The target is a Deinococcus protein containing a peptidase S24/S26A/S26B/S26C domain. The site of interest is a patch of strands and loops that mixes hydrophobic and charged side chains, and the binder is an 86-residue minibinder. All structures and binding outcomes here are computed predictions, not measurements.

Target sequence: MHRFSKTSLPAHSVHRKIIVPLYAFALASEPVDGSPLEKHGRAQVLEEHYKPHYVYFTVQGNSMDNGTEFSILDGDTLVADTSDLNARQNHIYLWDIPGVGPCIKMLGWHDDLGACLISLNPEHRPFIPLDGARPIGRVIGKLLPSGTVIYIR

Starting binder: MKVELKRKFSITINPNEGYVELEIDSNSGVYVRVTSKKGIKKLIKLLKRILKKFSDEMTPEEKEFFKENIKKVKKFYKKLKKKKKK

Predicted structure:
């Protein structure tokens, strides 16, 4: 009978990093192809967090800053799943809004006014998208400089 | 009998940015932005719906405010159409 004495953890495999495009919100003053996002640079993501339909972008503004550890802050790098376009209440999406441009909002419901886009920052009012709003992808997490993704439920 | 109305309604037209804002003056105010013909028509319908739904909670002055702002939104729509003409 052979006693298995390997209670030590095996040596971890090297965590590979994938170099991905890093986007920012398109500037209204630049000649653009109509895209709401423009490549700003590059980021790294651990292979275990990488999917080809994920988009990585830098947050502009404080609309999702609620003063807590769960905030999305100006300058954070976010991950959006571009395959998840069936917007659901209480989920955060990257939106393309005609005449407004790209933004990050949670889908909500106003009892008197219907579907609305909600900021976590109480200084930002709920937005009623009468011109329409197109979801680009569901915000699923933050990308850390290490390449780790902290997932948002 | 004592009746108290607590709602305050405001509308702001921002010609420099090309949009119209609607606020229900409460702690939970809302923001509506429109820049298209279709959006303006939806905004007019929304204002009319609010006026009808909350008329029992409004003073005559508040009702007139909504009617006046519906006219302002229609006028802004005409100006927005001219601004896009080359």
């Amino acid at each position: 009978m052979h006693r298995f004495s390997k209670t030590s953890l095996p040596a971890h495999s090297v965590h590979r990093k994938i170099i991905v495009p890093l986007y920012a919100f398109a500037l209204a003053s630049e000649p653009v192809d109509g895209s709401p996002l423009e490549k700003h640079g590059r980021a790294q993501v651990l292979e275990e967090h990488y999917k080809p339909h994920y988009v990585y972008f830098t947050v502009q503004g404080n609309s999702m800053d609620n003063g807590t550890e769960f905030s999305i802050l100006d300058g954070d790098t976010l991950v959006a799943d571009t395959s998840d376009l069936n917007a659901r209440q209480n989920h955060i999406y990257l939106w393309d809004i005609p005449g407004v441009g790209p933004c990050i909002k949670m889908l909500g419901w106003h009892d008197d006014l219907g579907a609305c886009l909600i900021s976590l920052n109480p200084e930002h009012r709920p937005f009623i998208p009468l011109d329409g709003a197109r979801p680009i992808g569901r915000v699923i997490g933050k990308l850390l400089p290490s390449g780790t993704v902290i997932y948002i439920r | 009998m004592k009746v108290e109305l607590k709602r305050k309604f405001s509308i702001t037209i921002n010609p420099n940015e090309g949009y119209v804002e609607l606020e229900i003056d409460s702690n939970s105010g809302v923001y509506v932005r429109v820049t298209s013909k279709k959006g303006i028509k939806k905004l007019i319908k929304l204002l009319k719906r609010i006026l009808k739904k909350f008329s029992d909670e409004m003073t005559p002055e508040e009702k007139e405010f909504f009617k006046e702002n519906i006219k302002k939104v229609k006028k802004f729509y005409k100006k927005l159409k001219k601004k896009k003409k080359k």

The site centres on target residues His110 to Leu113 and Arg125 to Asp131. Below, residues numbered up to 86 belong to the binder and higher numbers to the target. Each candidate is made from, and compared with, the parent sequence, meaning the best design so far.

Is V32A/F54Y predicted to bind better or worse than the starting sequence? Val32, in the binder's third strand, rests against Ile128 and Leu130, while Phe54, in its first helix, lies against Asp112.

Result: Better, by prediction, and this becomes the parent sequence. Ala32 keeps the Ile128 contact, Tyr54 adds a hydrogen bond to Asp112, and Val3 now reaches His110. A hydroxyl plausibly suits the carboxylate better than a bare ring does, though neither swap is tested alone.

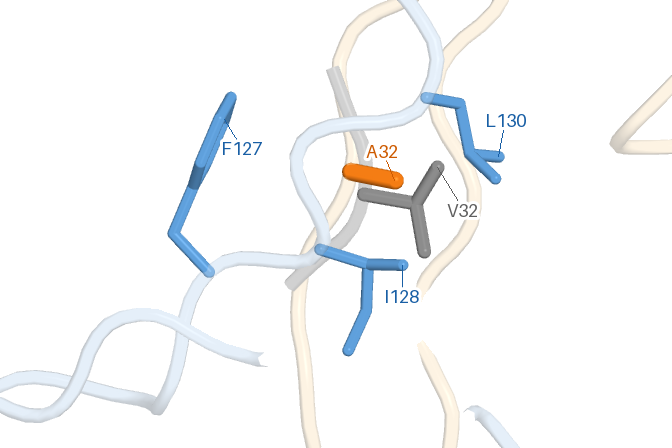
V32A is shown with target Phe127, Ile128 and Leu130, with the old side chain gray, the new one orange and target residues blue. Here and below, any dashes link polar atoms that lie close in one sampled model; some don't hold up in repeat predictions, and the text doesn't count them.

How does V3L compare with the parent sequence? Val3, in a loop, touches His110 and Pro126, and its backbone hydrogen-bonds to His110.

Result: It probably matches the parent. Leu3 still touches His110 but loses the other interactions, which suggests they matter little.

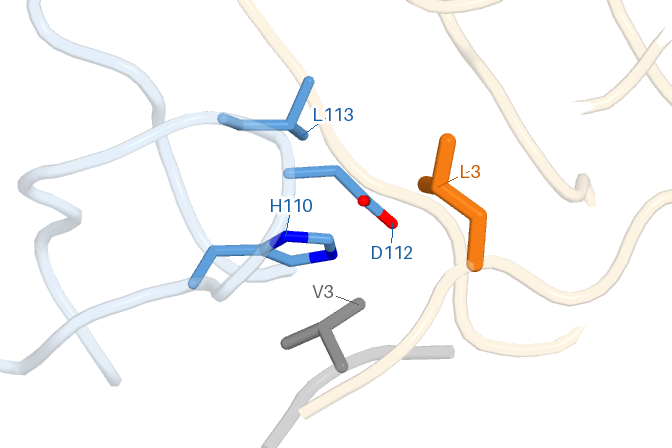
V3L is shown with target His110, Asp112 and Leu113, the old binder laid onto the new pose.

Is A32L/R49I predicted to be an improvement? Ala32 sits against Ile128, and Arg49, in the first helix, only grazes Asp112.

Result: No, a large predicted step backward, with no reliable placement on the target. Leucine may crowd the strand's contact with Ile128, but losing a positive charge near Asp112 could also contribute.

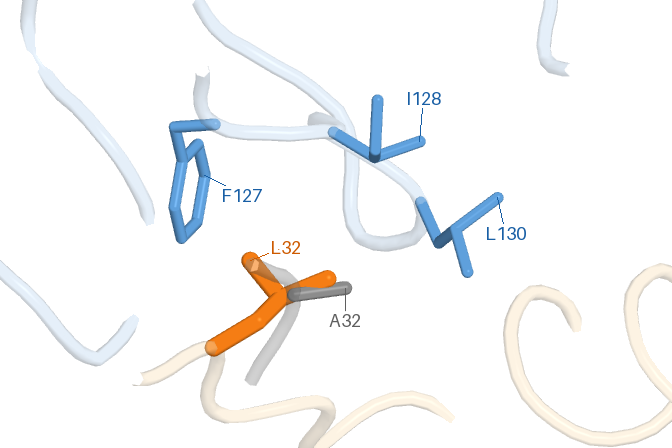
A32L is shown with target Phe127, Ile128 and Leu130, the candidate laid onto the earlier design's pose.

True or false: G29I/A32Y is predicted to bind less tightly than the parent sequence. Gly29, in a loop, brushes Arg125 and Pro126, and Ala32 contacts Ile128.

Result: True, it is predicted to bind far less tightly, and no convincing complex emerges. Position 32 may again lack room, or the loop may need glycine's flexibility.

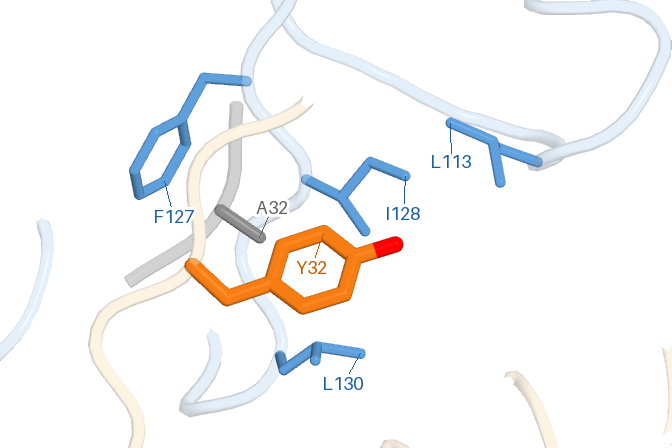
A32Y is shown with target Leu113, Phe127, Ile128 and Leu130.

How does S36D look for predicted binding? Ser36, in the loop after the third strand, hydrogen-bonds to Asp131 through both backbone and side chain.

Result: Poor; predicted binding deteriorates. Asp36 loses those bonds and puts a negative charge beside Asp131, so repulsion probably replaces attraction.

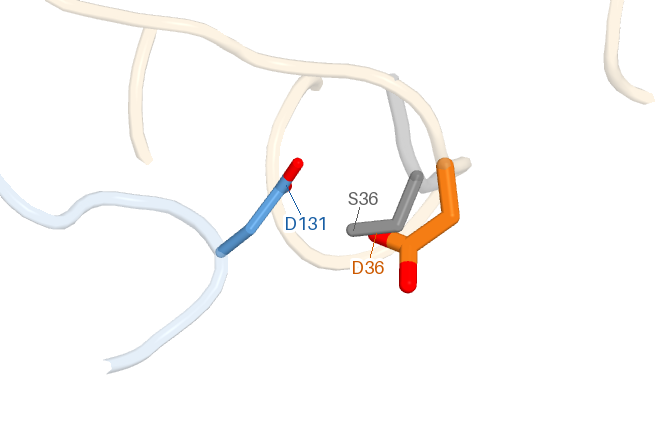
S36D is shown with target Asp131.

Is L46F expected to bind better or worse than the parent sequence? Leu46, in the first helix, nestles against Leu113.

Result: Worse, by prediction. Phe46 still meets Leu113, so the contacts offer no clear explanation; a rigid ring may simply fit less well.

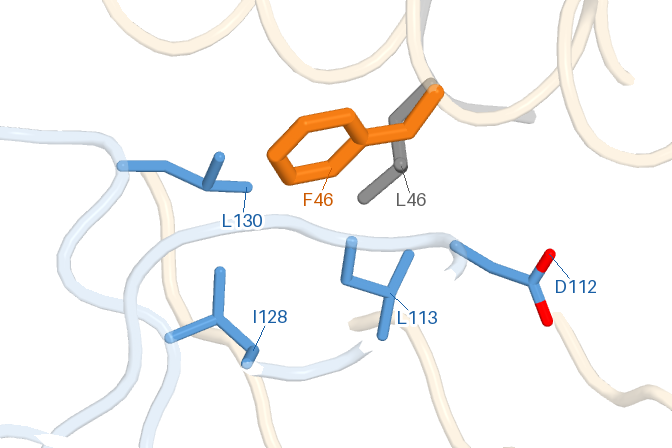
L46F is shown with target Asp112, Leu113, Ile128 and Leu130.

How does I24Y compare with the parent sequence? Ile24, in the second strand, touches Leu113.

Result: It probably outperforms the parent and takes its place. Tyr24 spans His110, Asp112 and Leu113 and hydrogen-bonds to Asp112, apparently suiting a spot that is part greasy and part polar. Arg7 also gains a salt bridge to Asp112, while Val3 leaves His110.

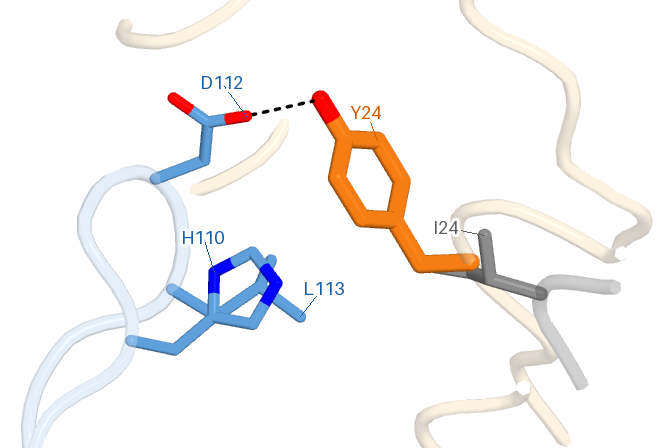
I24Y is shown with target His110, Asp112 and Leu113.

Is Y31K predicted to be an improvement? Tyr31, in the third strand, lies against Arg125 and Phe127, and its backbone pairs with those of Pro126 and Ile128.

Result: No, a predicted step backward. Lys31 loses the ring's packing and the bond to Pro126, and its positive charge probably repels nearby Arg125.

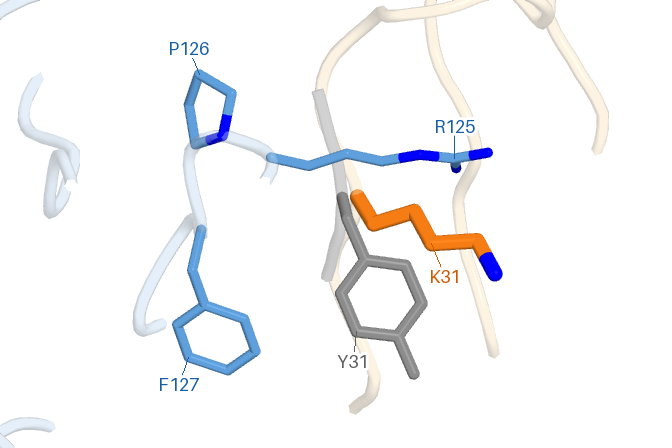
Y31K is shown with target Arg125, Pro126 and Phe127.

True or false: Y31W/V34M/G39Y is expected to bind less tightly than the parent sequence. Tyr31 covers Arg125 and Phe127, Val34 in the same strand touches Leu130, and Gly39 in the first helix skims Leu130 and Asp131.

Result: True, predicted binding is much weaker, and no dependable binding mode is found. All three swaps add bulk, so crowding is plausible, but none can be singled out.

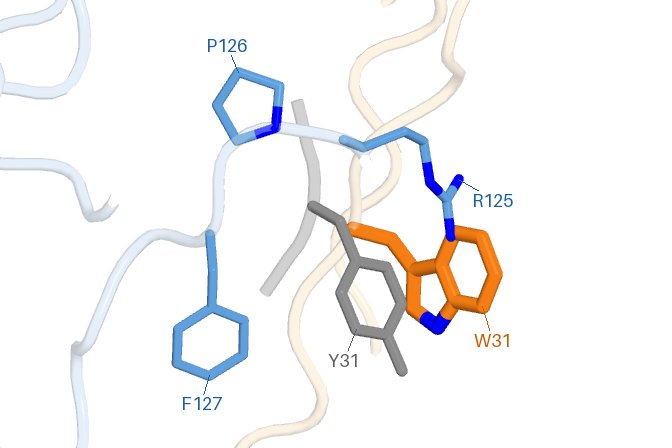
Y31W is shown with target Arg125, Pro126 and Phe127, the candidate laid onto the earlier design's pose.

How does R7K/Y24F/V34T look for modelled binding? Arg7, in a loop, forms a salt bridge with Asp112, Tyr24 hydrogen-bonds to the same residue, and Val34 touches Leu130.

Result: Poor; expected binding declines. Phe24 keeps the ring's packing but cannot make the hydrogen bond, and Lys7 has no lasting target contact. Thr34 gains a bond to Asp131, while Ser36 loses its backbone bond there. The weaker hold on Asp112 is a likely cause.

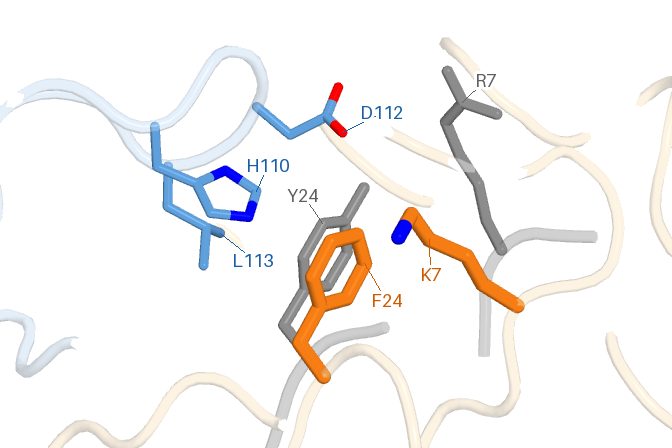
Y24F and R7K are shown with target His110, Asp112 and Leu113.

Is V34G predicted to bind better or worse than the parent sequence? The swap removes a side chain that rests on Leu130.

Result: Neither; the prediction is about the same. Gly34 only skims Leu130 and Asp131, but Ala32 now touches Leu130 and the Arg33 backbone pairs with it, which may compensate.

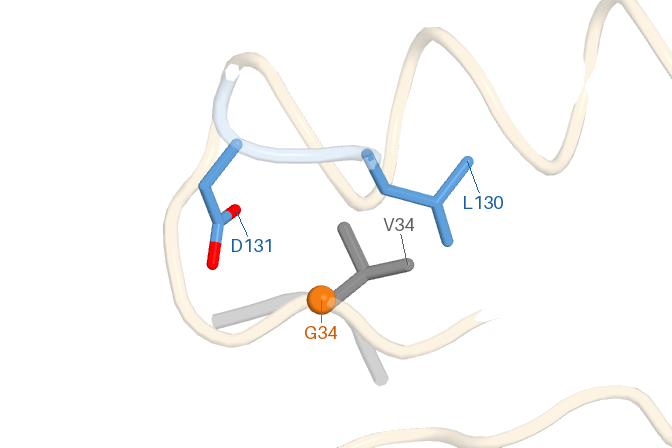
V34G is shown with target Leu130 and Asp131.

How does A32D/S36A compare with the parent sequence? Ala32 contacts Ile128, and Ser36 hydrogen-bonds to Asp131.

Result: It probably underperforms the parent by a wide margin. Asp32 merely brushes Pro126, Ala36 loses the bonds to Asp131, and Tyr31 lets go of Phe127 and Ile128. A charge facing hydrophobic Ile128 may dislodge the strand, with the missing serine hydroxyl adding to the cost.

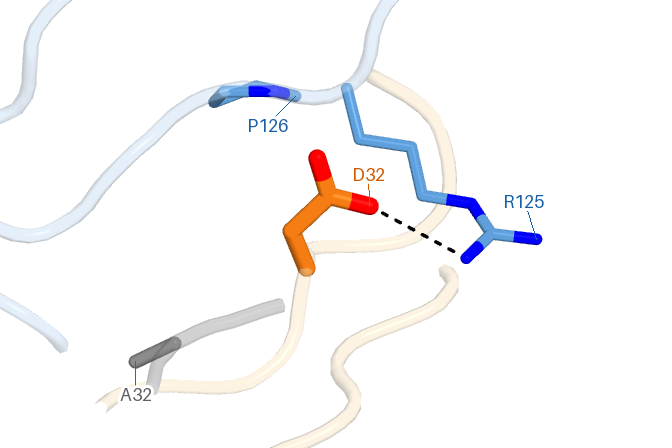
A32D is shown with target Arg125 and Pro126, the old binder laid onto the new pose.

Is Y31V/T35N/L46W predicted to be an improvement? Tyr31 lies against Arg125 and Phe127, Thr35 in the loop bonds to Asp131 through backbone and side chain, and Leu46 meets Leu113.

Result: No, a major predicted setback. Val31 keeps the backbone pairing but misses Phe127, and Asn35 retains only its backbone bond. Trp46 still touches Leu113, but may fit awkwardly, as suspected for phenylalanine. These costs cannot be separated.

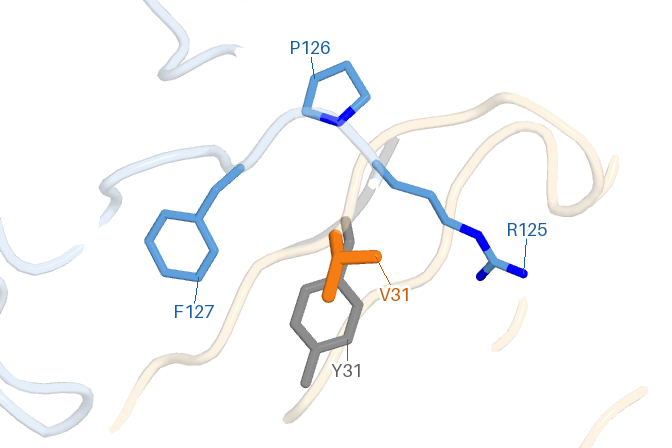
Y31V is shown with target Arg125, Pro126 and Phe127.

True or false: Y24E is predicted to bind less tightly than the parent sequence. Tyr24 covers His110, Asp112 and Leu113 and donates a hydrogen bond to Asp112.

Result: True, its predicted binding is weaker. Glu24 only grazes His110, Arg7 loses its salt bridge, and Val30 leaves Leu113. An acid probably suits neither the negative Asp112 nor the greasy Leu113.

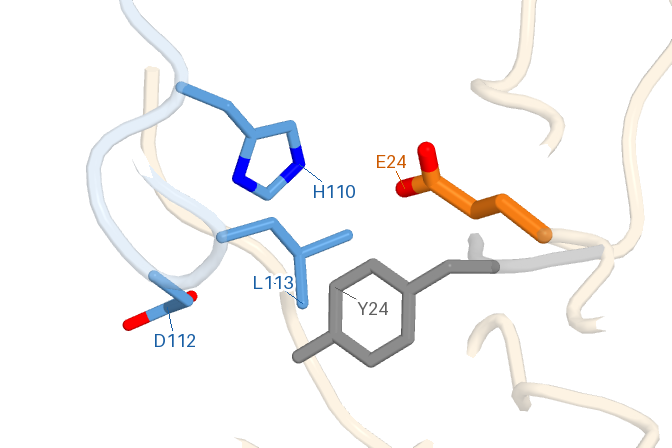
Y24E is shown with target His110, Asp112 and Leu113.

How does E23Q/Y24F/R33K look for computed binding? Glu23, in the second strand, forms a salt bridge with Arg125, Tyr24 bonds to Asp112, and Arg33 lightly touches Phe127 and Asp131.

Result: Poor; modelled binding falls. Gln23 touches Arg125 without the charge pairing, Phe24 makes no stable contact, and Lys33 stays peripheral. Arg49 gains a bond to the Asp112 backbone, apparently too little to offset the losses.

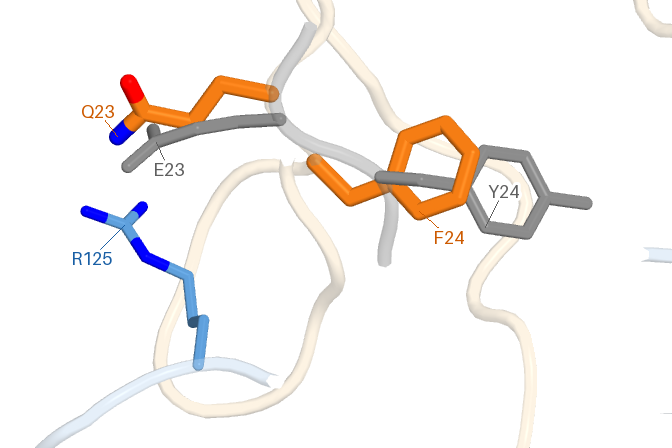
Y24F and E23Q are shown with target Arg125, the old binder laid onto the new pose.

Is E23G expected to bind better or worse than the parent sequence? Glu23 lies along Arg125 and pairs with its charge.

Result: Worse, by prediction. Gly23 hardly reaches Arg125, and Arg7, Tyr24 and Lys42 also lose contacts. The salt bridge probably matters, although glycine may loosen the strand as well.

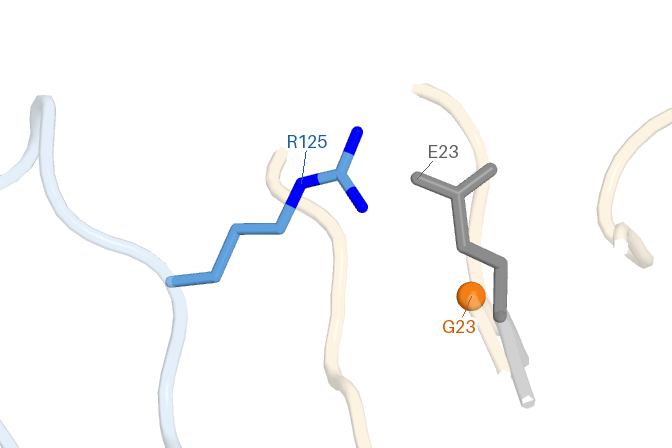
E23G is shown with target Arg125.

How does L46I/N69S compare with the parent sequence? Leu46 touches Leu113, while Asn69, in the second helix, has no lasting target contact.

Result: It probably matches the parent. Ile46 touches both Leu113 and Leu130, and Ser69 stays off the interface. Position 46 seems to accept a similar-sized aliphatic side chain more readily than a ring.

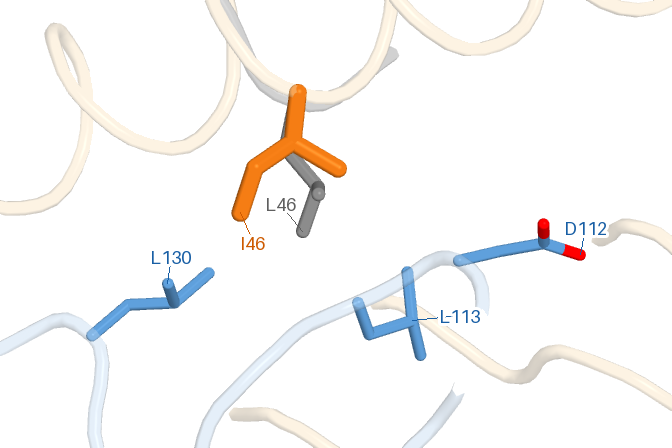
L46I is shown with target Asp112, Leu113 and Leu130.

Is Y19R/V34G/K42R predicted to be an improvement? Tyr19, in the second strand, makes no regular target contact, while Val34 and the first helix's Lys42 both rest on Leu130.

Result: Yes, a predicted improvement, and it becomes the parent sequence. Arg42 stays on Leu130, Gly34 only skims it, and Arg19 remains off the interface. Ala32 gains Leu130 and the Arg33 backbone pairs with Ile128 and Leu130, though Arg7's salt bridge is lost. Since V34G alone changes predicted binding little, the gain probably needs one or both arginines, for reasons the contacts leave unclear.

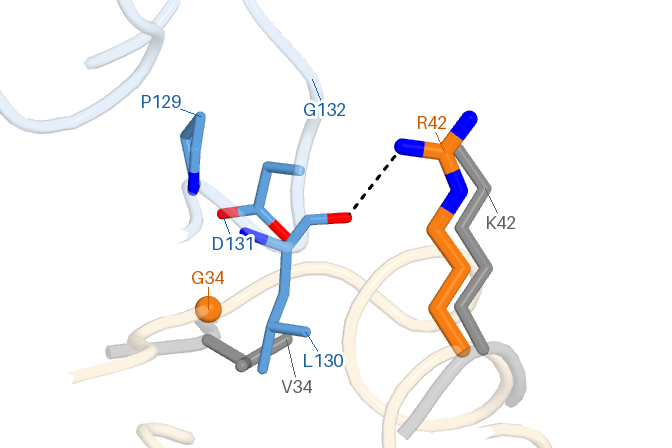
K42R and V34G are shown with target Pro129, Leu130, Asp131 and Gly132.

The best design overall carries Y19R/I24Y/V32A/V34G/K42R/F54Y. It is predicted to bind far better than the starting binder, with a confidently modelled interface.

Final binder: MKVELKRKFSITINPNEGRVELEYDSNSGVYARGTSKKGIKRLIKLLKRILKKYSDEMTPEEKEFFKENIKKVKKFYKKLKKKKKK

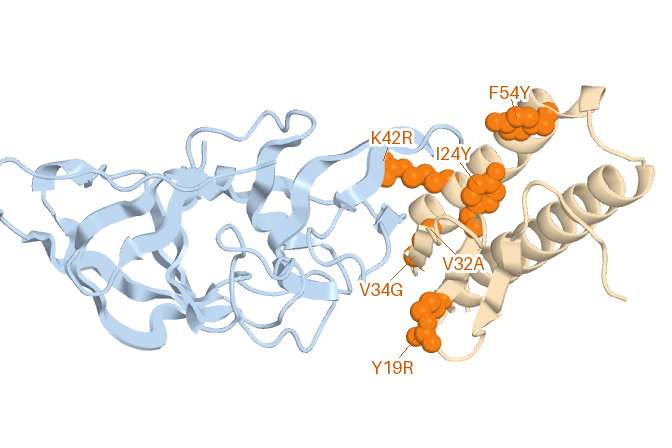
The whole final complex is shown with the target pale blue, the binder pale orange and the side chains that differ from the start as orange spheres.

For this target, the predictions favor a binder strand that pairs, through the backbone of positions 31 and 33, with Pro126, Ile128 and Leu130. Along it they favor tyrosine at 31, lying on Arg125 and Phe127, and a small nonpolar residue at 32, facing Ile128. Position 34 can do without a side chain. Leucine or isoleucine at 46 suits Leu113, and Arg42 and Leu43 cover Leu130.

Around this core, the predictions favor a partner for each target charge: Glu23 for Arg125, the hydroxyls of Thr35 and Ser36 for Asp131, and Tyr24, Tyr54 and Lys53 for Asp112. They disfavor acids at 24 or 36, lysine at 31, large rings at 46 and the loss of Glu23. Bulk or charge at 32 also looks best avoided, although that evidence comes only from combined swaps.